# Mutational analysis of a minibinder against an IS630 family transposase

## Sequences and binding site

The target is an IS630 family transposase from Neisseriaceae, possibly a single domain of it, with the sequence: MRFYKKMGYQMVYIDESGFAQTVHRPKGYAPIGRRCYATYDWQIRKQTNAIGALLNGRLFTVALFHHTINRAVFIQWLKEDLIPKLNKKSVLIMDNARFHVGEEIRQLVAQSGHKLLYLPAYSPDLNPIEQYWAYAKNTRRKYMISDIEILFDRYL

The starting design is a 66-residue minibinder: MYPDNLKFLKEFIKRQRAIPGRKVEYNVIEKKGRPYVRVNLTDELVVPLLLEGRRFILIFDKPPKQ

All structures and binding effects described here are computed, and none has been measured.

In the starting complex, binder L58 and F60 form main-chain hydrogen bonds with the target segment from L64 to H66, while binder I57 and I59 rest against a largely nonpolar patch around target L64. On one side, the binder's first helix presents F8 to target K85, and F12, R15 and Q16 to target E80. On the other, binder K32, R34, Y36, L50, R54 and R55 meet the acid-rich stretch from target D147 to R154.

Each design is made from, and compared with, the best sequence so far, called the parent sequence.

## F12L

With F12L, the binder likely ranks far below the parent sequence in predicted binding. In the parent, F12 of the first helix lies against target E80, whereas the variant cannot be placed reliably on the target. Leucine is hydrophobic but smaller and branched, which suggests that it cannot replace the broad surface an aromatic ring lays along the glutamate side chain. F12 is retained.

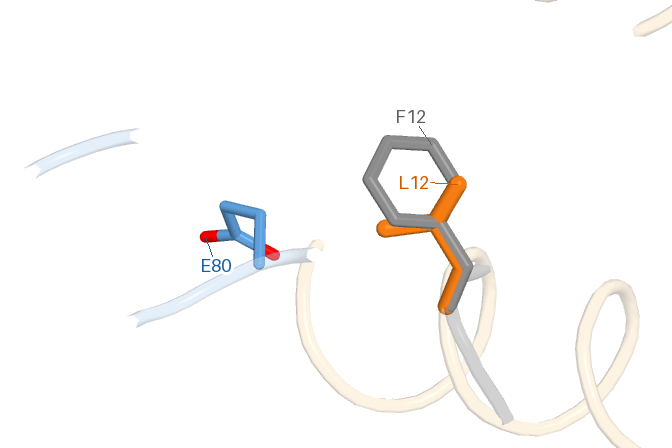
F12L beside target E80, with the variant superposed on the parent's pose, the old side chain in gray, the new one in orange and the target residue in blue. Here and below, any dashes link polar atoms that lie close in one sampled model; a bond that most other predictions lack is treated as absent in the text.

## F56R

The modelled complex between the target and the binder bearing F56R is likely much looser than with the parent sequence. Binder F56, in a loop, hydrogen bonds to target K85 through its backbone, and with arginine no dependable binding mode emerges. Arginine could make the same backbone bond, so that contact alone does not explain the loss. The ring may support the loop, or a positive charge may be unwelcome near the lysine. The mutation is dropped.

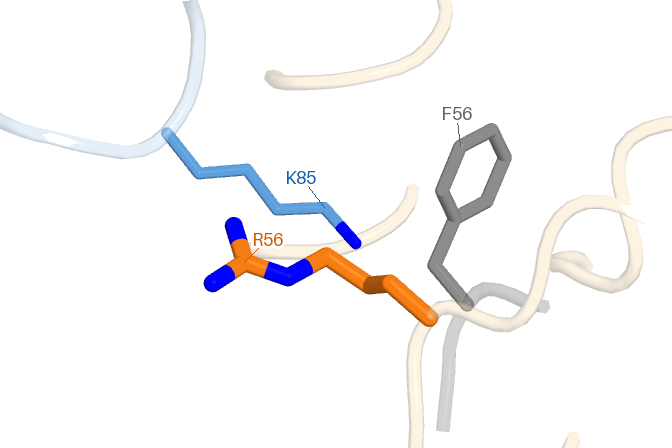
F56R, shown with target K85.

## N27E

Consider N27E, which is predicted to improve binding. Position 27 lies in the binder's first strand, and neither asparagine nor glutamate makes a lasting contact with the target there. The contacts therefore offer no explanation, although an effect on the binder's fold or overall charge is conceivable. N27E is carried forward.

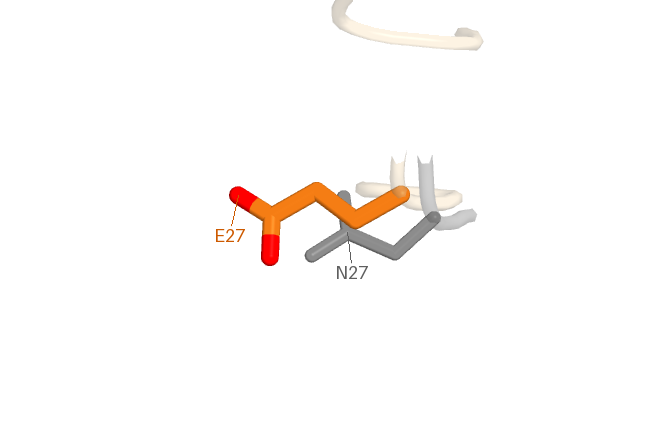
N27E, with no target residue near enough to be drawn.

## R22H+I59T

The R22H+I59T variant is expected to bind much less tightly than the parent sequence. In the parent, loop residue R22 has no consistent partner on the target, while I59, in the fourth strand, rests on target L64 and H66. The variant's position on the target is uncertain. Threonine would bring a shorter, more polar side chain against the leucine, a plausible cost, but the two mutations cannot be separated here. Neither is kept.

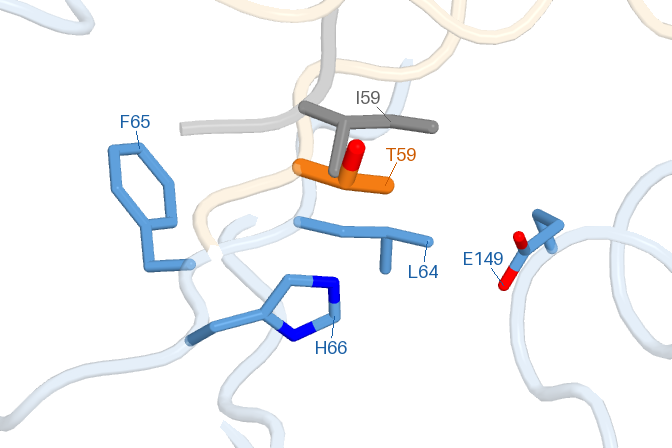
I59T with target L64, F65, H66 and E149, the variant superposed on the parent's pose.

## K62R

With K62R, the binder is predicted to rank above the parent sequence. This loop position near the binder's C terminus makes a backbone hydrogen bond to target H67 both before and after the mutation. Arginine preserves the positive charge and spreads it over a flat guanidinium group, but no new contact accounts for the gain. The parent sequence now carries N27E+K62R.

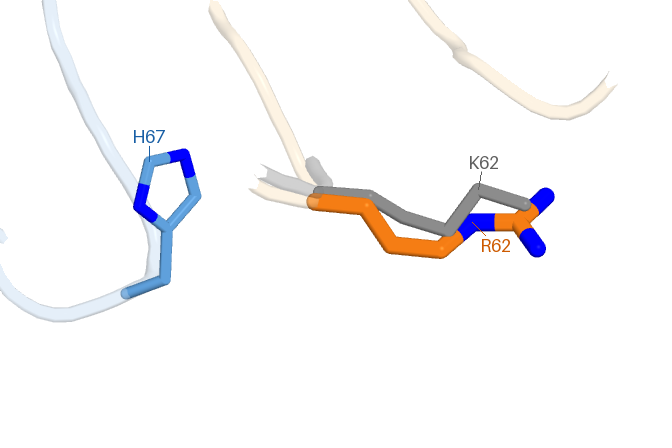
K62R, shown with target H67.

## I59R

The complex formed with the binder bearing I59R is computed to be far looser than with the parent sequence. Binder I59 sits against target L64, H66 and E149, and its replacement leaves no well-defined complex. Arginine might in principle pair with E149, but it is long, flexible and costly to bury. Together with the earlier threonine-containing design, this suggests a preference for a compact hydrophobic side chain. Isoleucine stays.

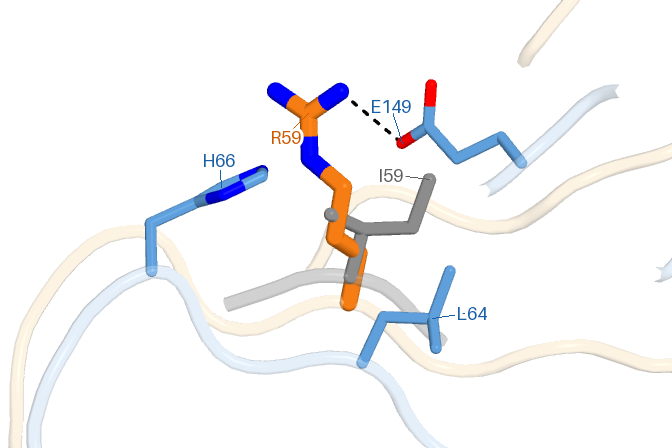
I59R among target L64, H66 and E149.

## Q16N

Consider Q16N, which is expected to worsen binding sharply. Binder Q16 hydrogen bonds to target E80 from the first helix, whereas the asparagine variant has no trustworthy placement. Both residues end in an amide, but asparagine is one methylene shorter, so reach may matter as much as the functional group. The parent sequence is unchanged.

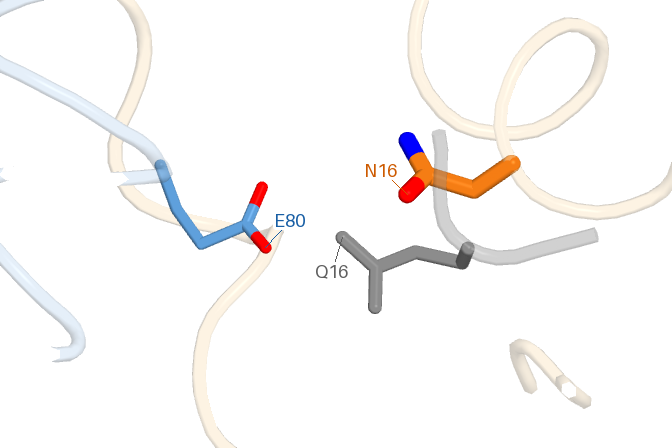
Q16N beside target E80, with the variant overlaid on the parent's pose.

## F8I

The F8I variant is modelled as binding much less tightly than the parent sequence. Binder F8, in the first helix, leans on target K85, and isoleucine does not sustain that contact. Elsewhere, the salt bridge to target E80 passes from binder R15 to R22, and binder K32 and Y36 lose their packing against target D147 and E149, respectively. An aromatic face suits the long side chain of lysine, and removing it may let the binder shift across the site. F8 is retained.

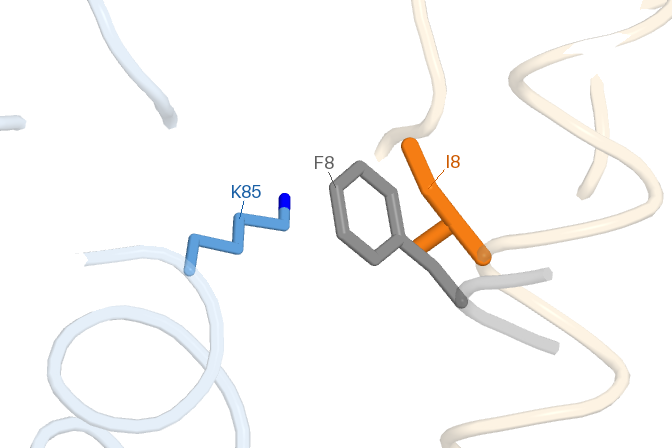
F8I, shown with target K85.

## K31Y

With K31Y, the binder likely falls far below the parent sequence in computed affinity. In the current parent, K31 of the first strand forms a salt bridge with target E149, which tyrosine only grazes. Binder K32 picks up a bridge to E149, while the one between binder E52 and target R154 disappears. A neutral ring appears to suit this acidic surroundings less well than lysine, and the neighbouring lysine evidently does not compensate. The mutation is discarded.

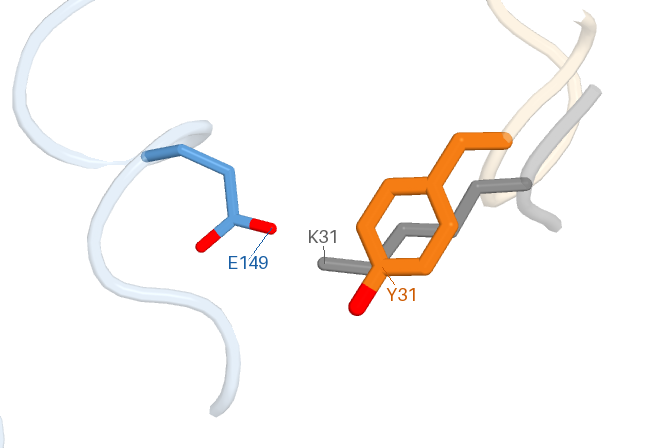
K31Y, shown with target E149.

## F12D

The predicted complex with the binder bearing F12D is much looser than with the parent sequence. The ring that lies against target E80 is removed, and no reliable arrangement of the two chains results. Aspartate could also repel E80, although the result with uncharged leucine suggests that losing the ring is damaging enough. The parent sequence stands.

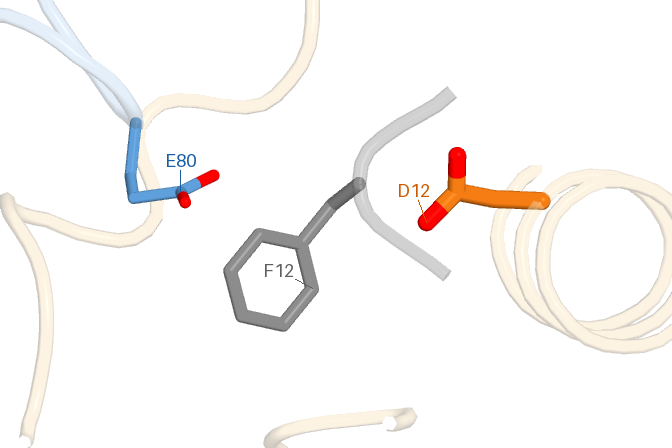
F12D beside target E80, with the variant superposed on the parent's pose.

## F12K

Consider F12K, which is predicted to weaken binding greatly. Lysine offers a charge complementary to target E80, the residue that binder F12 contacts, yet this variant also lacks a well-determined bound position. Opposite charge thus seems a poor substitute for aromatic packing here, and the mutation is not adopted.

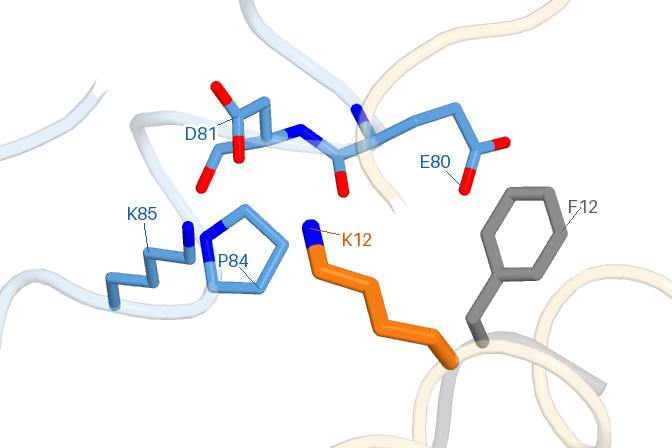
F12K with target E80, D81, P84 and K85, the variant overlaid on the parent's pose.

## P48E

The P48E variant is expected to bind more tightly than the parent sequence. Position 48, in the binder's third strand, makes no persistent target contact as either residue, but the nearby interface rearranges. Binder L50 settles against target I150 and D153, and binder L49 leaves D153. The salt bridges from binder K31 to target E149 and from binder E52 to target R154 are lost, and binder R54 approaches the like-charged target R154.

Proline restricts the backbone and lacks an amide hydrogen, so replacing it may allow a more regular strand that seats L50 better. The parent sequence becomes N27E+P48E+K62R.

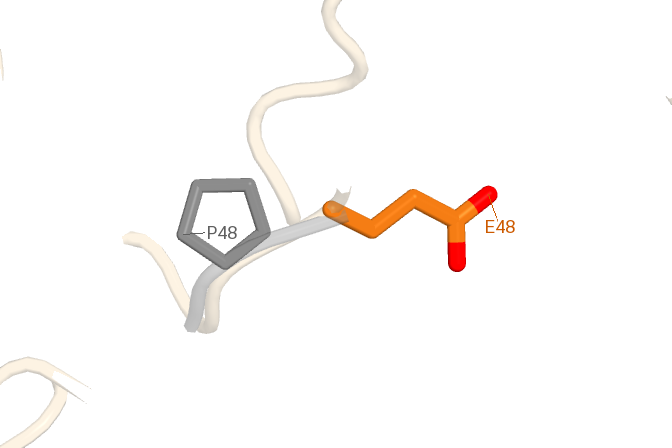
P48E, with the previous binder superposed on the new pose and no target residue close enough to draw.

## F12N

With F12N, the binder is computed to rank far below the parent sequence. The contact between binder F12 and target E80 gives way to a complex too uncertain to interpret. Asparagine could donate a hydrogen bond to glutamate, but like the earlier replacements it lacks the large, flat surface this position seems to need. F12 remains.

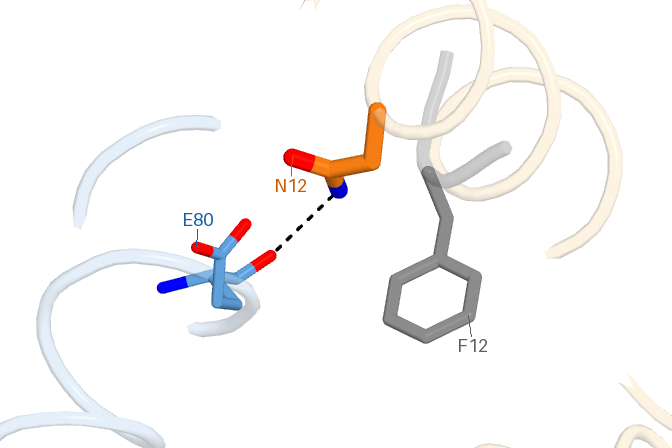
F12N, shown with target E80.

## F12K in the P48E background

When the updated binder bears F12K, the modelled complex is likely far looser than with the parent sequence. This time the contacts can be read. In place of the ring's packing, K12 forms a salt bridge with target E80 and a hydrogen bond to its backbone. Binder R15 loses those same interactions, along with its contact with target P84. At the N terminus, binder Y2 now touches target L59, and binder P3 touches target F60 and K85.

Lysine appears to displace R15 from its partner, so an attractive new salt bridge may merely replace an existing one while the ring is lost. The mutation is again set aside.

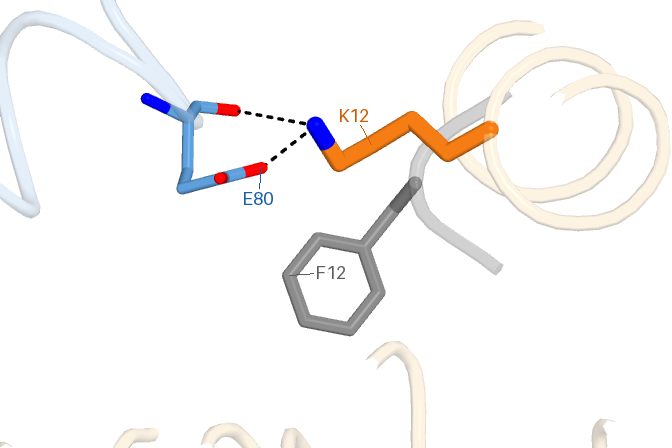
F12K, shown with target E80.

## R54Y

Consider R54Y, which tends to worsen predicted binding. Binder R54, in a loop, hydrogen bonds through its backbone to target D153 and lies close to the positive charge of target R154. Tyrosine keeps the bond, removes the like-charge pairing and rests against both target residues. These changes look favorable, so the contacts do not explain the decline. Arginine is kept.

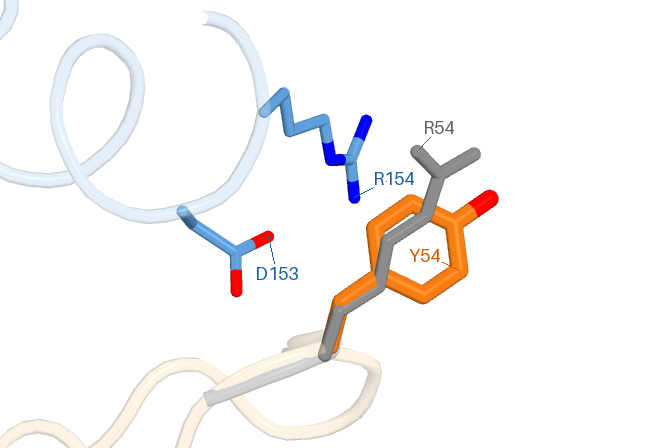
R54Y, shown with target D153 and R154.

## Q16N in the P48E background

The Q16N variant of the current parent sequence is predicted to bind much less tightly than that parent. Where binder Q16 hydrogen bonds to target E80, asparagine makes only marginal contact. Binder R54 also no longer sits near target R154, but any relief of repulsion is insufficient. The result supports the inference that the amide needs glutamine's length to reach E80, and Q16 stays.

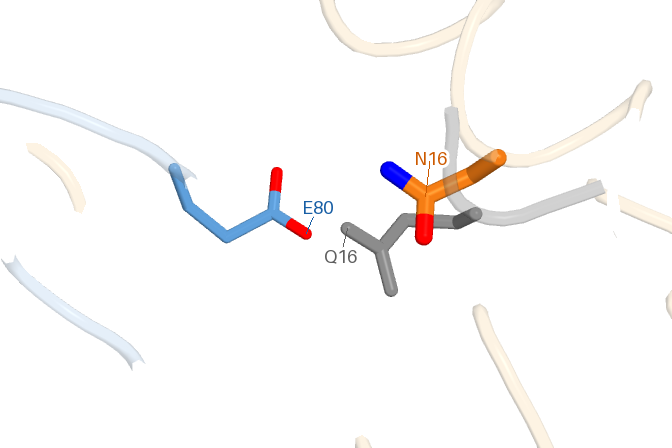
Q16N, shown with target E80.

## V39I+R62K

With V39I+R62K, the binder likely ranks above the parent sequence in predicted binding. Position 39, in the binder's second strand, has no stable target contact as valine or isoleucine. Position 62 has none in this background either, whether as arginine or as the restored lysine. The larger isoleucine might improve packing within the binder, but the contacts give no explanation, and neither mutation is tested alone on this parent. Both are accepted.

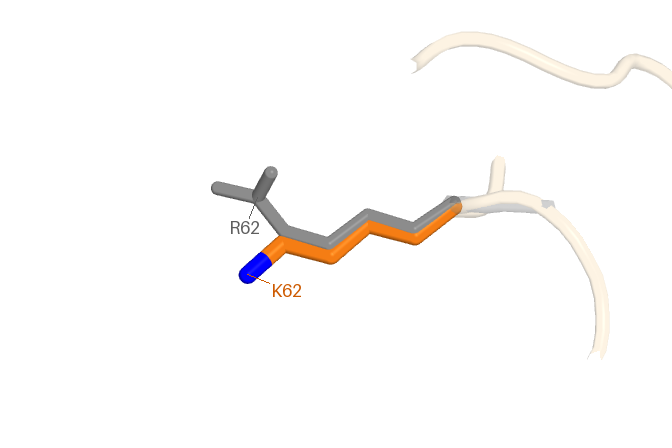
R62K, with no target residue near enough to be drawn.

## The resulting design

The best design overall carries N27E+V39I+P48E, with position 62 back at its original lysine: MYPDNLKFLKEFIKRQRAIPGRKVEYEVIEKKGRPYVRINLTDELVVELLLEGRRFILIFDKPPKQ

Its predicted binding is far better than that of the starting design, and its interface is modelled with confidence. None of the mutated side chains makes steady contact with the target, so any effects they have are presumably indirect.

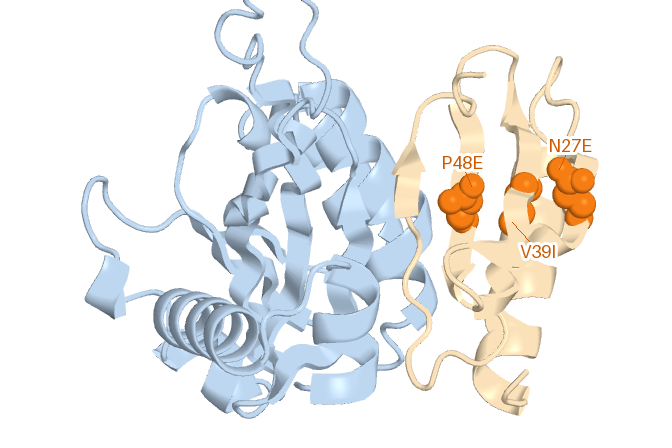
The whole final complex, with the target in pale blue, the binder in pale orange and the side chains that differ from the start as orange spheres.

## What the target asks of a binder

The predictions favor a binder that pairs its backbone at L58 and F60 with target L64 and H66, and covers the adjoining surface with hydrophobic side chains. Binder I57 contacts target V62, L64, F152 and D153, and binder F60 contacts target F65 and Q76, although neither position is varied here. Isoleucine is favored at binder position 59 and phenylalanine at 56, and arginine is to be avoided at both.

On the binder's first helix, the predictions favor aromatic rings at positions 8 and 12, against target K85 and E80, respectively. Aliphatic, acidic, basic and neutral polar replacements at 12 all fare much worse. Target E80 is also served by binder R15, whose salt bridge is best left without a competitor, and by an amide of glutamine's length at 16.

Along target D147 to R154, the favored design uses K32 for a salt bridge, Y36 for a hydrogen bond, L50 for packing, and the backbone of R54 and R55 to hold target D153. Tyrosine is disfavored in place of the basic residues at binder positions 31 and 54. Overall, the predictions favor preserving the side chains that meet the target and seeking gains in the strands that support them.